# Fitting a nanobody to a bacterial 4Fe-4S ferredoxin-type domain-containing protein

A glutamate on one of the target's helices marks this site, meeting the starting nanobody's CDR2 loop through charge, hydrogen bonding and packing. The target is a bacterial 4Fe-4S ferredoxin-type domain-containing protein.

Target sequence: MARYGLLIDVSRCIGCSGCVVGCKNWHGIPGGEEGRIRLQDMTTGVYPQISRWVFPLMCMQCDYPPCVSVCRYQASYVGSDGIVAVDKDKCVGCELCTFACPYGARVMRNGGKVADSCDFCIERIREGVEPYCVSTCPTGAFVFGDIDDPQSEIFKRIKETKARALKKKFRTKPKVFYAGPDGLRDVLG

Starting nanobody: QVQLQESGGGLVQAGGSLTLSCAVSGLTHILGLMGWFRQAPGKEREFVAAIKLSTGATYYTDSVKGRFTISRDNAKNTVFLQMNSLKPEDTAVYYCAAAPVVRLTTRYKESDFKYWGQGTQVTVSS

The two are predicted to dock like this:
């Protein structure tokens, strides 16, 4: 069984929001609602030495997902494919998972009735194709695949770029990794 | 619709070099993957090389690694196959192929591609 992950090369990201809009369209998310992907926009440094960082942020698809741990209804679950998802039929809208996620990746949908987050486009993956955001990025900033396969593009790129997970809340073991210039490492924590 | 047109085939002596080109027209912006296949007489069409258009990642069958290079122009309307150190075993009809959907694989096969060119003959003499 493949162990899927996502690499985001921040040096290729132009901040166009194509992944944000495309993900919303693909998953039927209304235009006024927060999507599964958001652009993180950060400024660091002291004038006149200012650096701006723009990068996509979504569910980290953690190996140890707090959102699953707090769910009393098994609505938040890890599938047989290792992918963290929400069973909308079991979700009661209690919002515990949105508070438990250290990345702020979970949102409430349908007037607060159900939780939602990135699921790596599981239906596309089951058909053997890459997630929609990966396919639509005009600069090739996203790479998706089996992070344990030495022959995969993602394995090679993680090794080459020394890509790192966002470490905001320890011990979740995210499967979304970020590559970019050395200054990015300080932003990721 | 996507149209693919190969060029650059011909006769070359063993050890020689040849560059194949594949011109792409039509709805080219929908493509995610392009590649080359070849078919020797009496044999099945086999994978040679592919390039992922978004990242530029390249893939080769083992028998051509180090000798063949797949590349593209910046406009992404032409894909090239540079064939060096040619052997008589490389004699085949070479087909350009393209796909809108990129499969999660490192070993591409014929069924992973949707659009095909007409083919160009490459003959390597000893």
């Amino acid at each position: 069984m493949a162990r899927y992950g996502l690499l985001i090369d921040v040096s290729r990201c132009i901040g166009c929001s194509g992944c944000v809009v495309g993900c919303k369209n693909w998953h039927g998310i209304p235009g006024g609602e927060e999507g599964r992907i958001r652009l993180q926009d950060m400024t660091t440094g002291v004038y006149p030495q200012i650096s701006r960082w723009v990068f996509p942020l979504m569910c980290m698809q953690c190996d140890y997902p707090p959102c699953v741990s707090v769910c009393r209804y098994q609505a938040s679950y890890v599938g047989s494919d290792g992918i963290v998802a929400v069973d909308k039929d079991k979700c009661v809208g209690c919002e515990l998972c949105t508070f438990a996620c250290p990345y702020g990746a979970r949102v409430m949908r349908n007037g607060g009735k159900v939780a939602d987050s990135c699921d790596f486009c599981i239906e596309r993956i089951r058909e053997g194709v890459e997630p929609y955001c990966v396919s639509t990025c005009p600069t090739g900033a996203f790479v998706f695949g089996d992070i344990d396969d030495p022959q995969s593009e993602i394995f090679k790129r993680i090794k080459e770029t020394k890509a790192r997970a966002l470490k905001k809340k320890f011990r979740t073991k995210p499967k979304v990794f970020y590559a970019g210039p050395d200054g990015l490492r300080d932003v990721l924590g | 619709q996507v149209q693919l047109q190969e060029s650059g085939g011909g006769l070359v002596q063993a050890g020689g070099s040849l560059t194949l080109s594949c011109a792409v027209s039509g709805l080219t912006h929908i493509l995610g993957l392009m590649g080359w296949f070849r078919q020797a007489p009496g044999k099945e069409r086999e994978f040679v090389a592919a390039i992922k258009l978004s990242t530029g990642a390249t893939y080769y069958t083992d028998s051509v690694k180090g000798r063949f290079t797949i590349s593209r122009d910046n406009a992404k309307n032409t894909v090239f196959l540079q064939m060096n150190s040619l052997k008589p075993e490389d004699t085949a009809v070479y087909y350009c192929a393209a796909a809108p959907v990129v499969r999660l694989t490192t070993r591409y096969k014929e069924s992973d591609f949707k659009y095909w060119g007409q083919g160009t003959q490459v003959t390597v003499s000893s």

All structures and binding effects here are computed, not measured, and may be mistaken. Numbering runs sequentially along each chain, without an antibody scheme. Residues belong to the binder unless marked as the target's. Each variant is compared with the parent sequence, the best design so far.

## The CDR2 and CDR3 contacts

Problem: K52 forms salt bridges with target E130 and E153, while R103 hydrogen-bonds to the backbone of target E127 and rests against target G128. What is the likely effect of K52H with R103K?

Solution: Likely a large loss in binding, with no reliable bound arrangement. Histidine is shorter than lysine and mostly neutral, so it may forfeit the salt bridges, though either replacement could contribute.

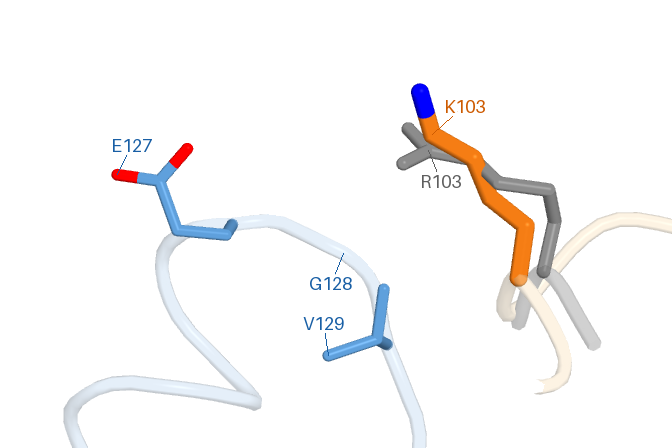
R103K near target E127, G128 and V129, with the old side chain gray, the new one orange and target residues blue. Throughout, dashed lines are the polar contacts of just the one model drawn; only those that persist from model to model count as bonds in the text.

Problem: A57 in CDR2 lies against target E153. How does predicted affinity change with A57L?

Solution: Predicted affinity falls sharply, and the binder cannot be placed with confidence. Leucine's branched, nonpolar side chain may fit poorly beside this carboxylate.

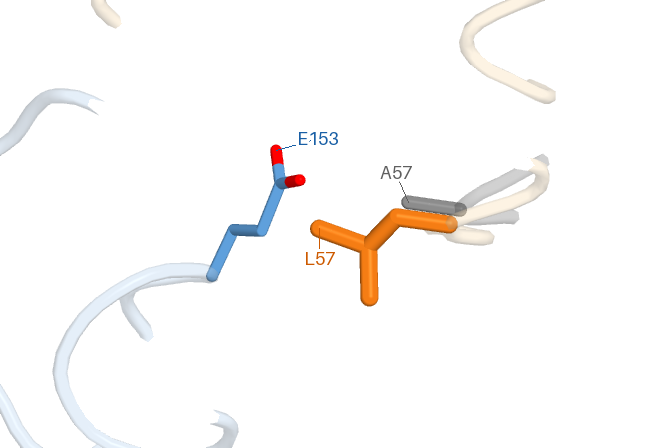
A57L beside target E153.

Problem: In CDR3, V102 only grazes target G128, V129 and E130, and R103 bonds to the backbone of target E127. How does V102P with R103K fare against the parent sequence?

Solution: It fares worse in the prediction. P102 remains peripheral, and K103 loses the hydrogen bond and packing. Proline may constrain the loop, but this variant cannot separate the replacements.

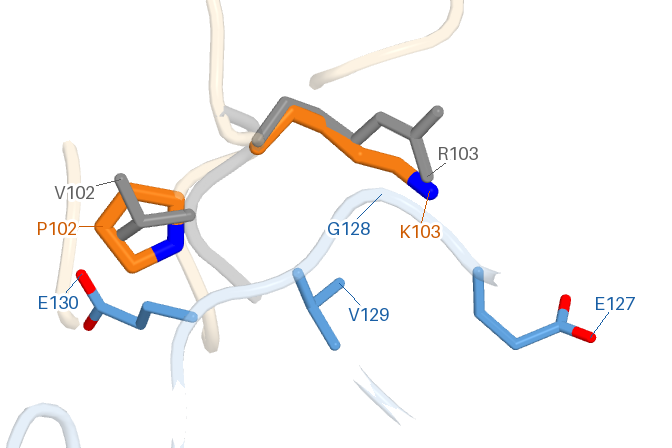
V102P and R103K beside target E127, G128, V129 and E130.

Problem: T55 touches target G140 and hydrogen-bonds to target E153, while T106 leans on target Q151. Does T55A with T106Y sacrifice predicted binding strength?

Solution: Yes, much of the predicted strength is sacrificed, and no convincing complex emerges. Losing the hydroxyl at 55, crowding at 106, or both could be responsible.

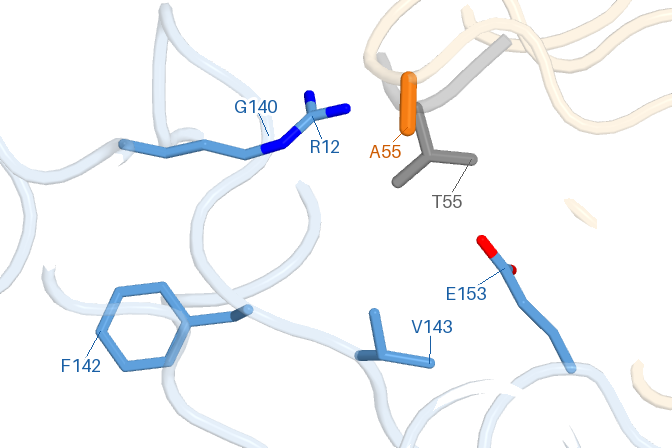
T55A, laid onto the earlier design's pose, near target R12, G140, F142, V143 and E153.

## CDR1 and CDR2

Problem: G32 in CDR1 has no steady target contact, and A57 touches target E153. Does G32H with A57Y tighten or loosen the modelled complex?

Solution: It tightens the modelled complex, and both replacements enter the parent sequence. H32 meets target S135 and hydrogen-bonds to its backbone. Y57 lies along target E153 and hydrogen-bonds to target K156, which leucine's side chain cannot do. Elsewhere, V102 gains packing and a backbone hydrogen bond with target E130, and R103 reaches target V129. Either new polar side chain could underlie the gain.

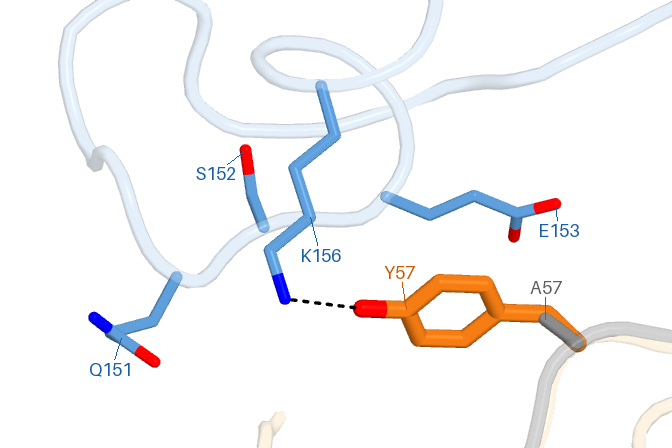
A57Y near target Q151, S152, E153 and K156.

Problem: S54 makes only glancing contact with target R12, C137, T139 and G140. With S54K, is the binder expected to hold on any differently?

Solution: Yes, its predicted hold weakens. K54 bonds to the backbone of target S135 and C137, but K52 loses its salt bridge to target E130, V102 its backbone bond there, and T55 its packing against target E153. Accommodating the long lysine probably shifts the binder.

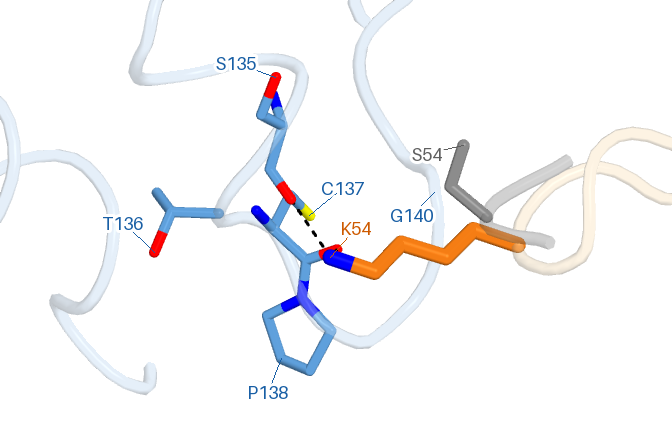
S54K beside target S135, T136, C137, P138 and G140.

## The hydrophobic patch and the neighboring loop

Problem: T55 contacts target G140 and E153, hydrogen-bonding to the latter. L104 nestles among target Y4, I125, G128, V129, E130 and F144. What is the likely effect of T55H with L104F?

Solution: Likely a large loss in binding. F104 keeps leucine's contacts, whereas H55 retains only target G140. Y59 gains a hydrogen bond to target E153, but Y57 loses its bond to target K156, and R103 and T106 slip off target V129 and Q151, respectively. Either larger ring may displace its neighbors.

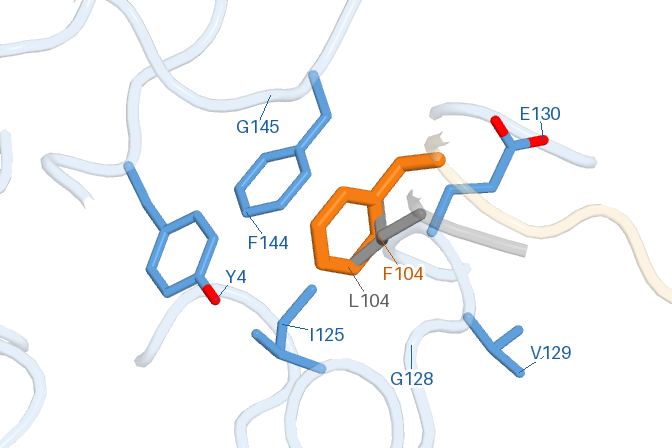
L104F among target Y4, I125, G128, V129, E130 and F144.

Problem: S54 still skims target R12 and the loop around target C137. How does predicted affinity change with S54N?

Solution: Predicted affinity rises, and N54 joins the parent sequence. It hydrogen-bonds to the backbone of target V134, S135 and C137 and rests on target G140. A short amide can both donate and accept hydrogen bonds, and apparently reaches this backbone without the disruption lysine brings.

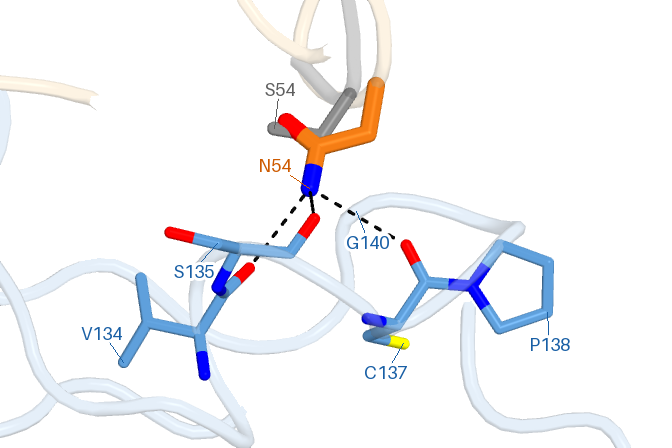
S54N beside target V134, S135, C137, P138 and G140.

Problem: N54 now engages that backbone, while Y57 lies against target E153 and bonds to target K156. How does N54R with Y57E fare against the parent sequence?

Solution: It fares far worse in the prediction. R54 makes none of asparagine's backbone bonds, and E57 puts a negative charge beside target E153. K52 also loses its salt bridge to target E130, and H32 and T55 lose some packing. Excess length and charge repulsion are both plausible causes.

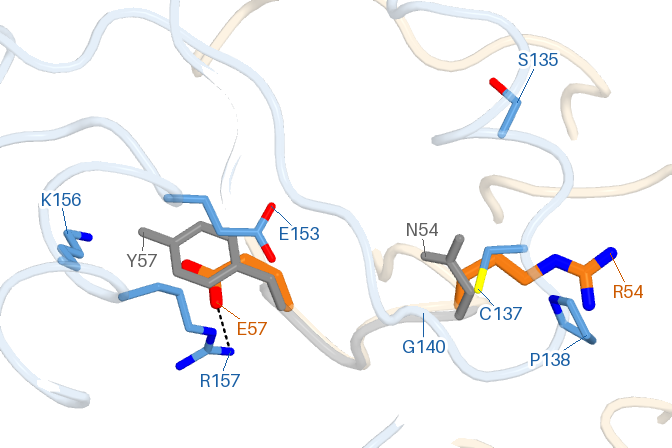
N54R and Y57E with target S135, C137, G140, E153 and K156.

Problem: N54 bonds to the backbone of target V134, S135 and C137, and R103 to that of target E127. Does N54Q with R103K sacrifice predicted binding strength?

Solution: Yes, predicted strength drops greatly. Q54 keeps the bonds to target S135 and C137 but lets go of target V134 and G140. K103 scarcely reaches the target, and H32 leaves target T136. Glutamine's extra methylene may misalign the amide, although this variant does not isolate it.

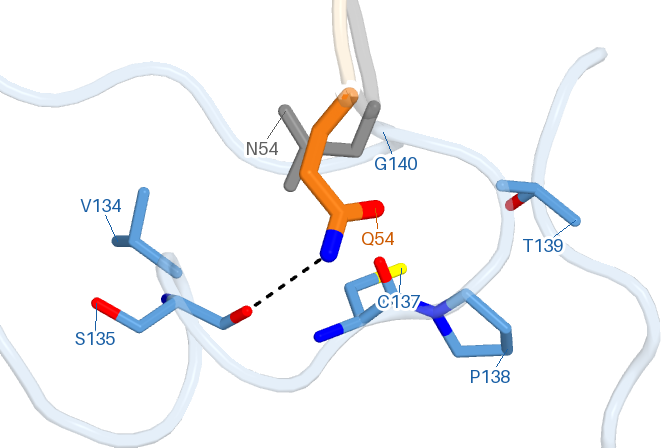
N54Q beside target V134, S135, C137 and G140.

## CDR3 and the edges of the site

Problem: R103 bonds to the backbone of target E127, and L104 covers the patch around target I125 and F144. Does R103Q with L104S tighten or loosen the modelled complex?

Solution: It loosens the modelled complex severely, leaving no dependable pose. Small, polar serine probably cannot cover the hydrophobic patch, though R103Q may add to the loss.

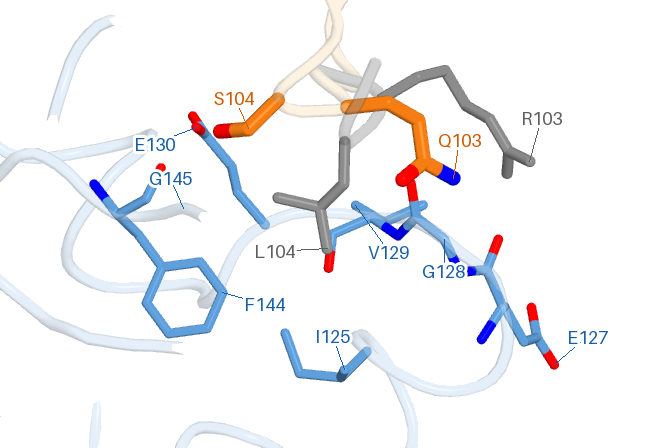
R103Q and L104S, laid onto the earlier design's pose, near target I125, E127, G128, V129, E130 and F144.

Problem: Y57 contacts target E153 and K156, while V102 sits against target E130 and pairs with its backbone. With Y57H and V102W, is the binder expected to hold on any differently?

Solution: Yes, it loses much of its predicted hold, and its placement becomes uncertain. Tryptophan may be too bulky for the backbone pairing, or histidine may suit the helix poorly. No contacts are available to decide.

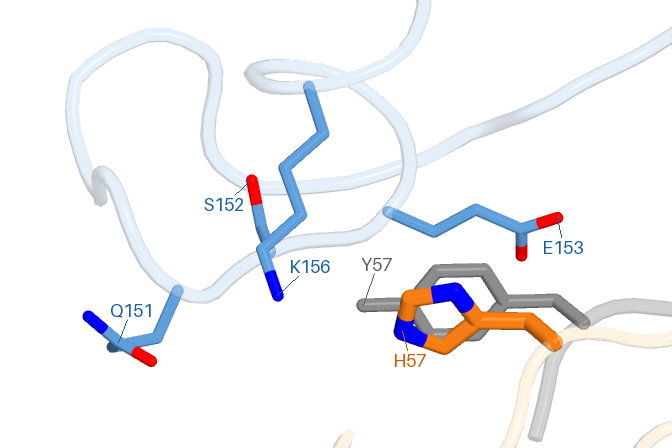
Y57H near target Q151, S152, E153 and K156.

Problem: L31 has no lasting contact with the target, and V101 touches target V129. What is the likely effect of L31I with V101E?

Solution: Likely a gain in binding, and both replacements pass into the parent sequence. E101 still touches target V129 and adds a salt bridge to target R124, while K52 gains packing against target E153. Since I31 makes no steady contact, the charge pair is the likelier explanation, though it is not tested alone.

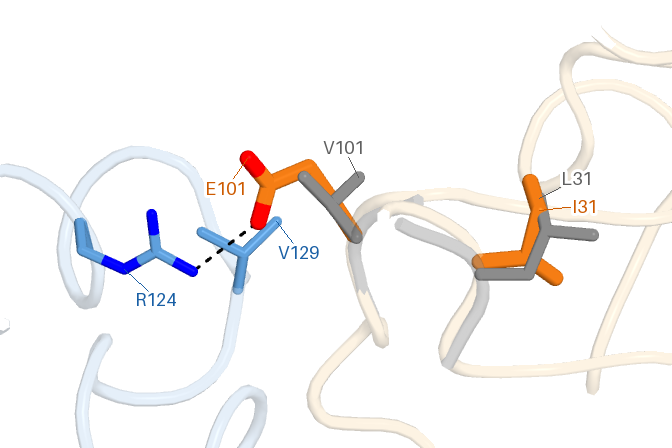
V101E and L31I, with target R124 and V129.

Problem: R103 bonds to the backbone of target E127 and lies across target G128 and V129. How does predicted affinity change with R103K alone?

Solution: Predicted affinity holds roughly steady, and the parent sequence keeps R103. K103 retains only the packing against target V129, so arginine's hydrogen bond seems dispensable here. The earlier losses involving R103K may therefore stem from K52H, V102P and N54Q, although those variants have different parents.

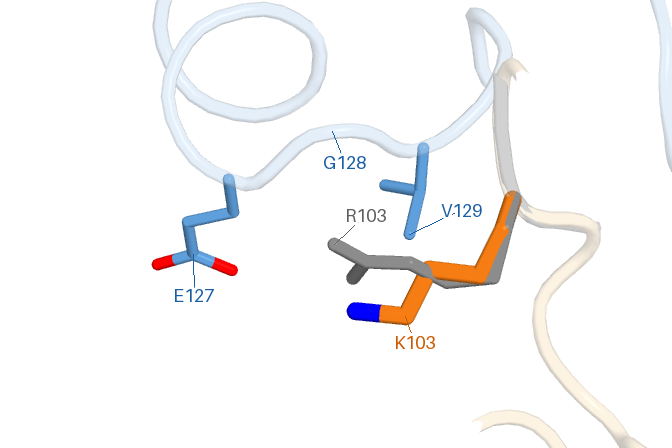
R103K beside target E127, G128 and V129.

Problem: Y57 touches target E153 and bonds to target K156, and L104 fills the hydrophobic patch. How does Y57A with L104I fare against the parent sequence?

Solution: It fares about equally in the prediction, so the parent sequence stands. I104 preserves leucine's contacts, including the backbone bond to target G128. A57 touches only target E153, against which K52 no longer packs. Unless the replacements offset each other, tyrosine contributes little, suggesting that H32 matters more in their shared gain.

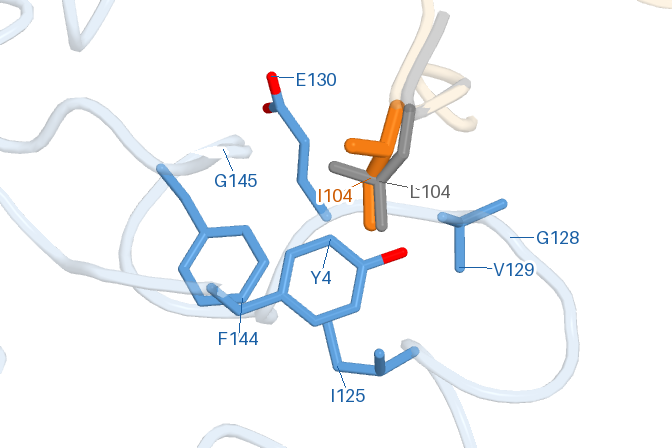
L104I among target Y4, I125, G128, V129, E130 and F144.

## The whole interface

The best design carries L31I, G32H, S54N, A57Y and V101E. It ranks far above the start in predicted binding, with a confidently modelled interface.

Final sequence: QVQLQESGGGLVQAGGSLTLSCAVSGLTHIIHLMGWFRQAPGKEREFVAAIKLNTGYTYYTDSVKGRFTISRDNAKNTVFLQMNSLKPEDTAVYYCAAAPEVRLTTRYKESDFKYWGQGTQVTVSS

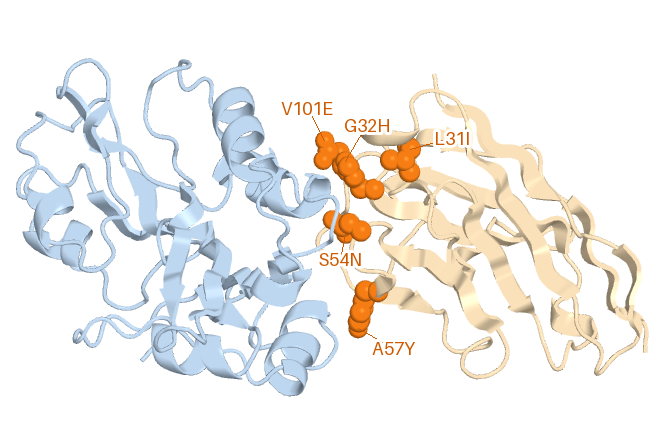
The final complex, with the target pale blue, the binder pale orange and side chains that differ from the start as orange spheres.

The predictions favor a compact amide at binder position 54, bonding to the backbone of target V134, S135 and C137, with H32 alongside. They also favor keeping the positive K52 between target E130 and E153, and the small hydroxyl-bearing T55 beside the latter. In CDR3, they point to an acidic residue at 101 facing target R124, valine at 102 pairing with the backbone of target E130, and leucine or isoleucine at 104 on the hydrophobic patch. Position 103 accepts arginine or lysine, and 57 accepts tyrosine or alanine.

The clearest things to avoid are lysine at 54 and leucine at 57. Paired replacements also warn, less certainly, against other long side chains at 54, negative charge at 57, proline or tryptophan at 102, and a small polar residue at 104.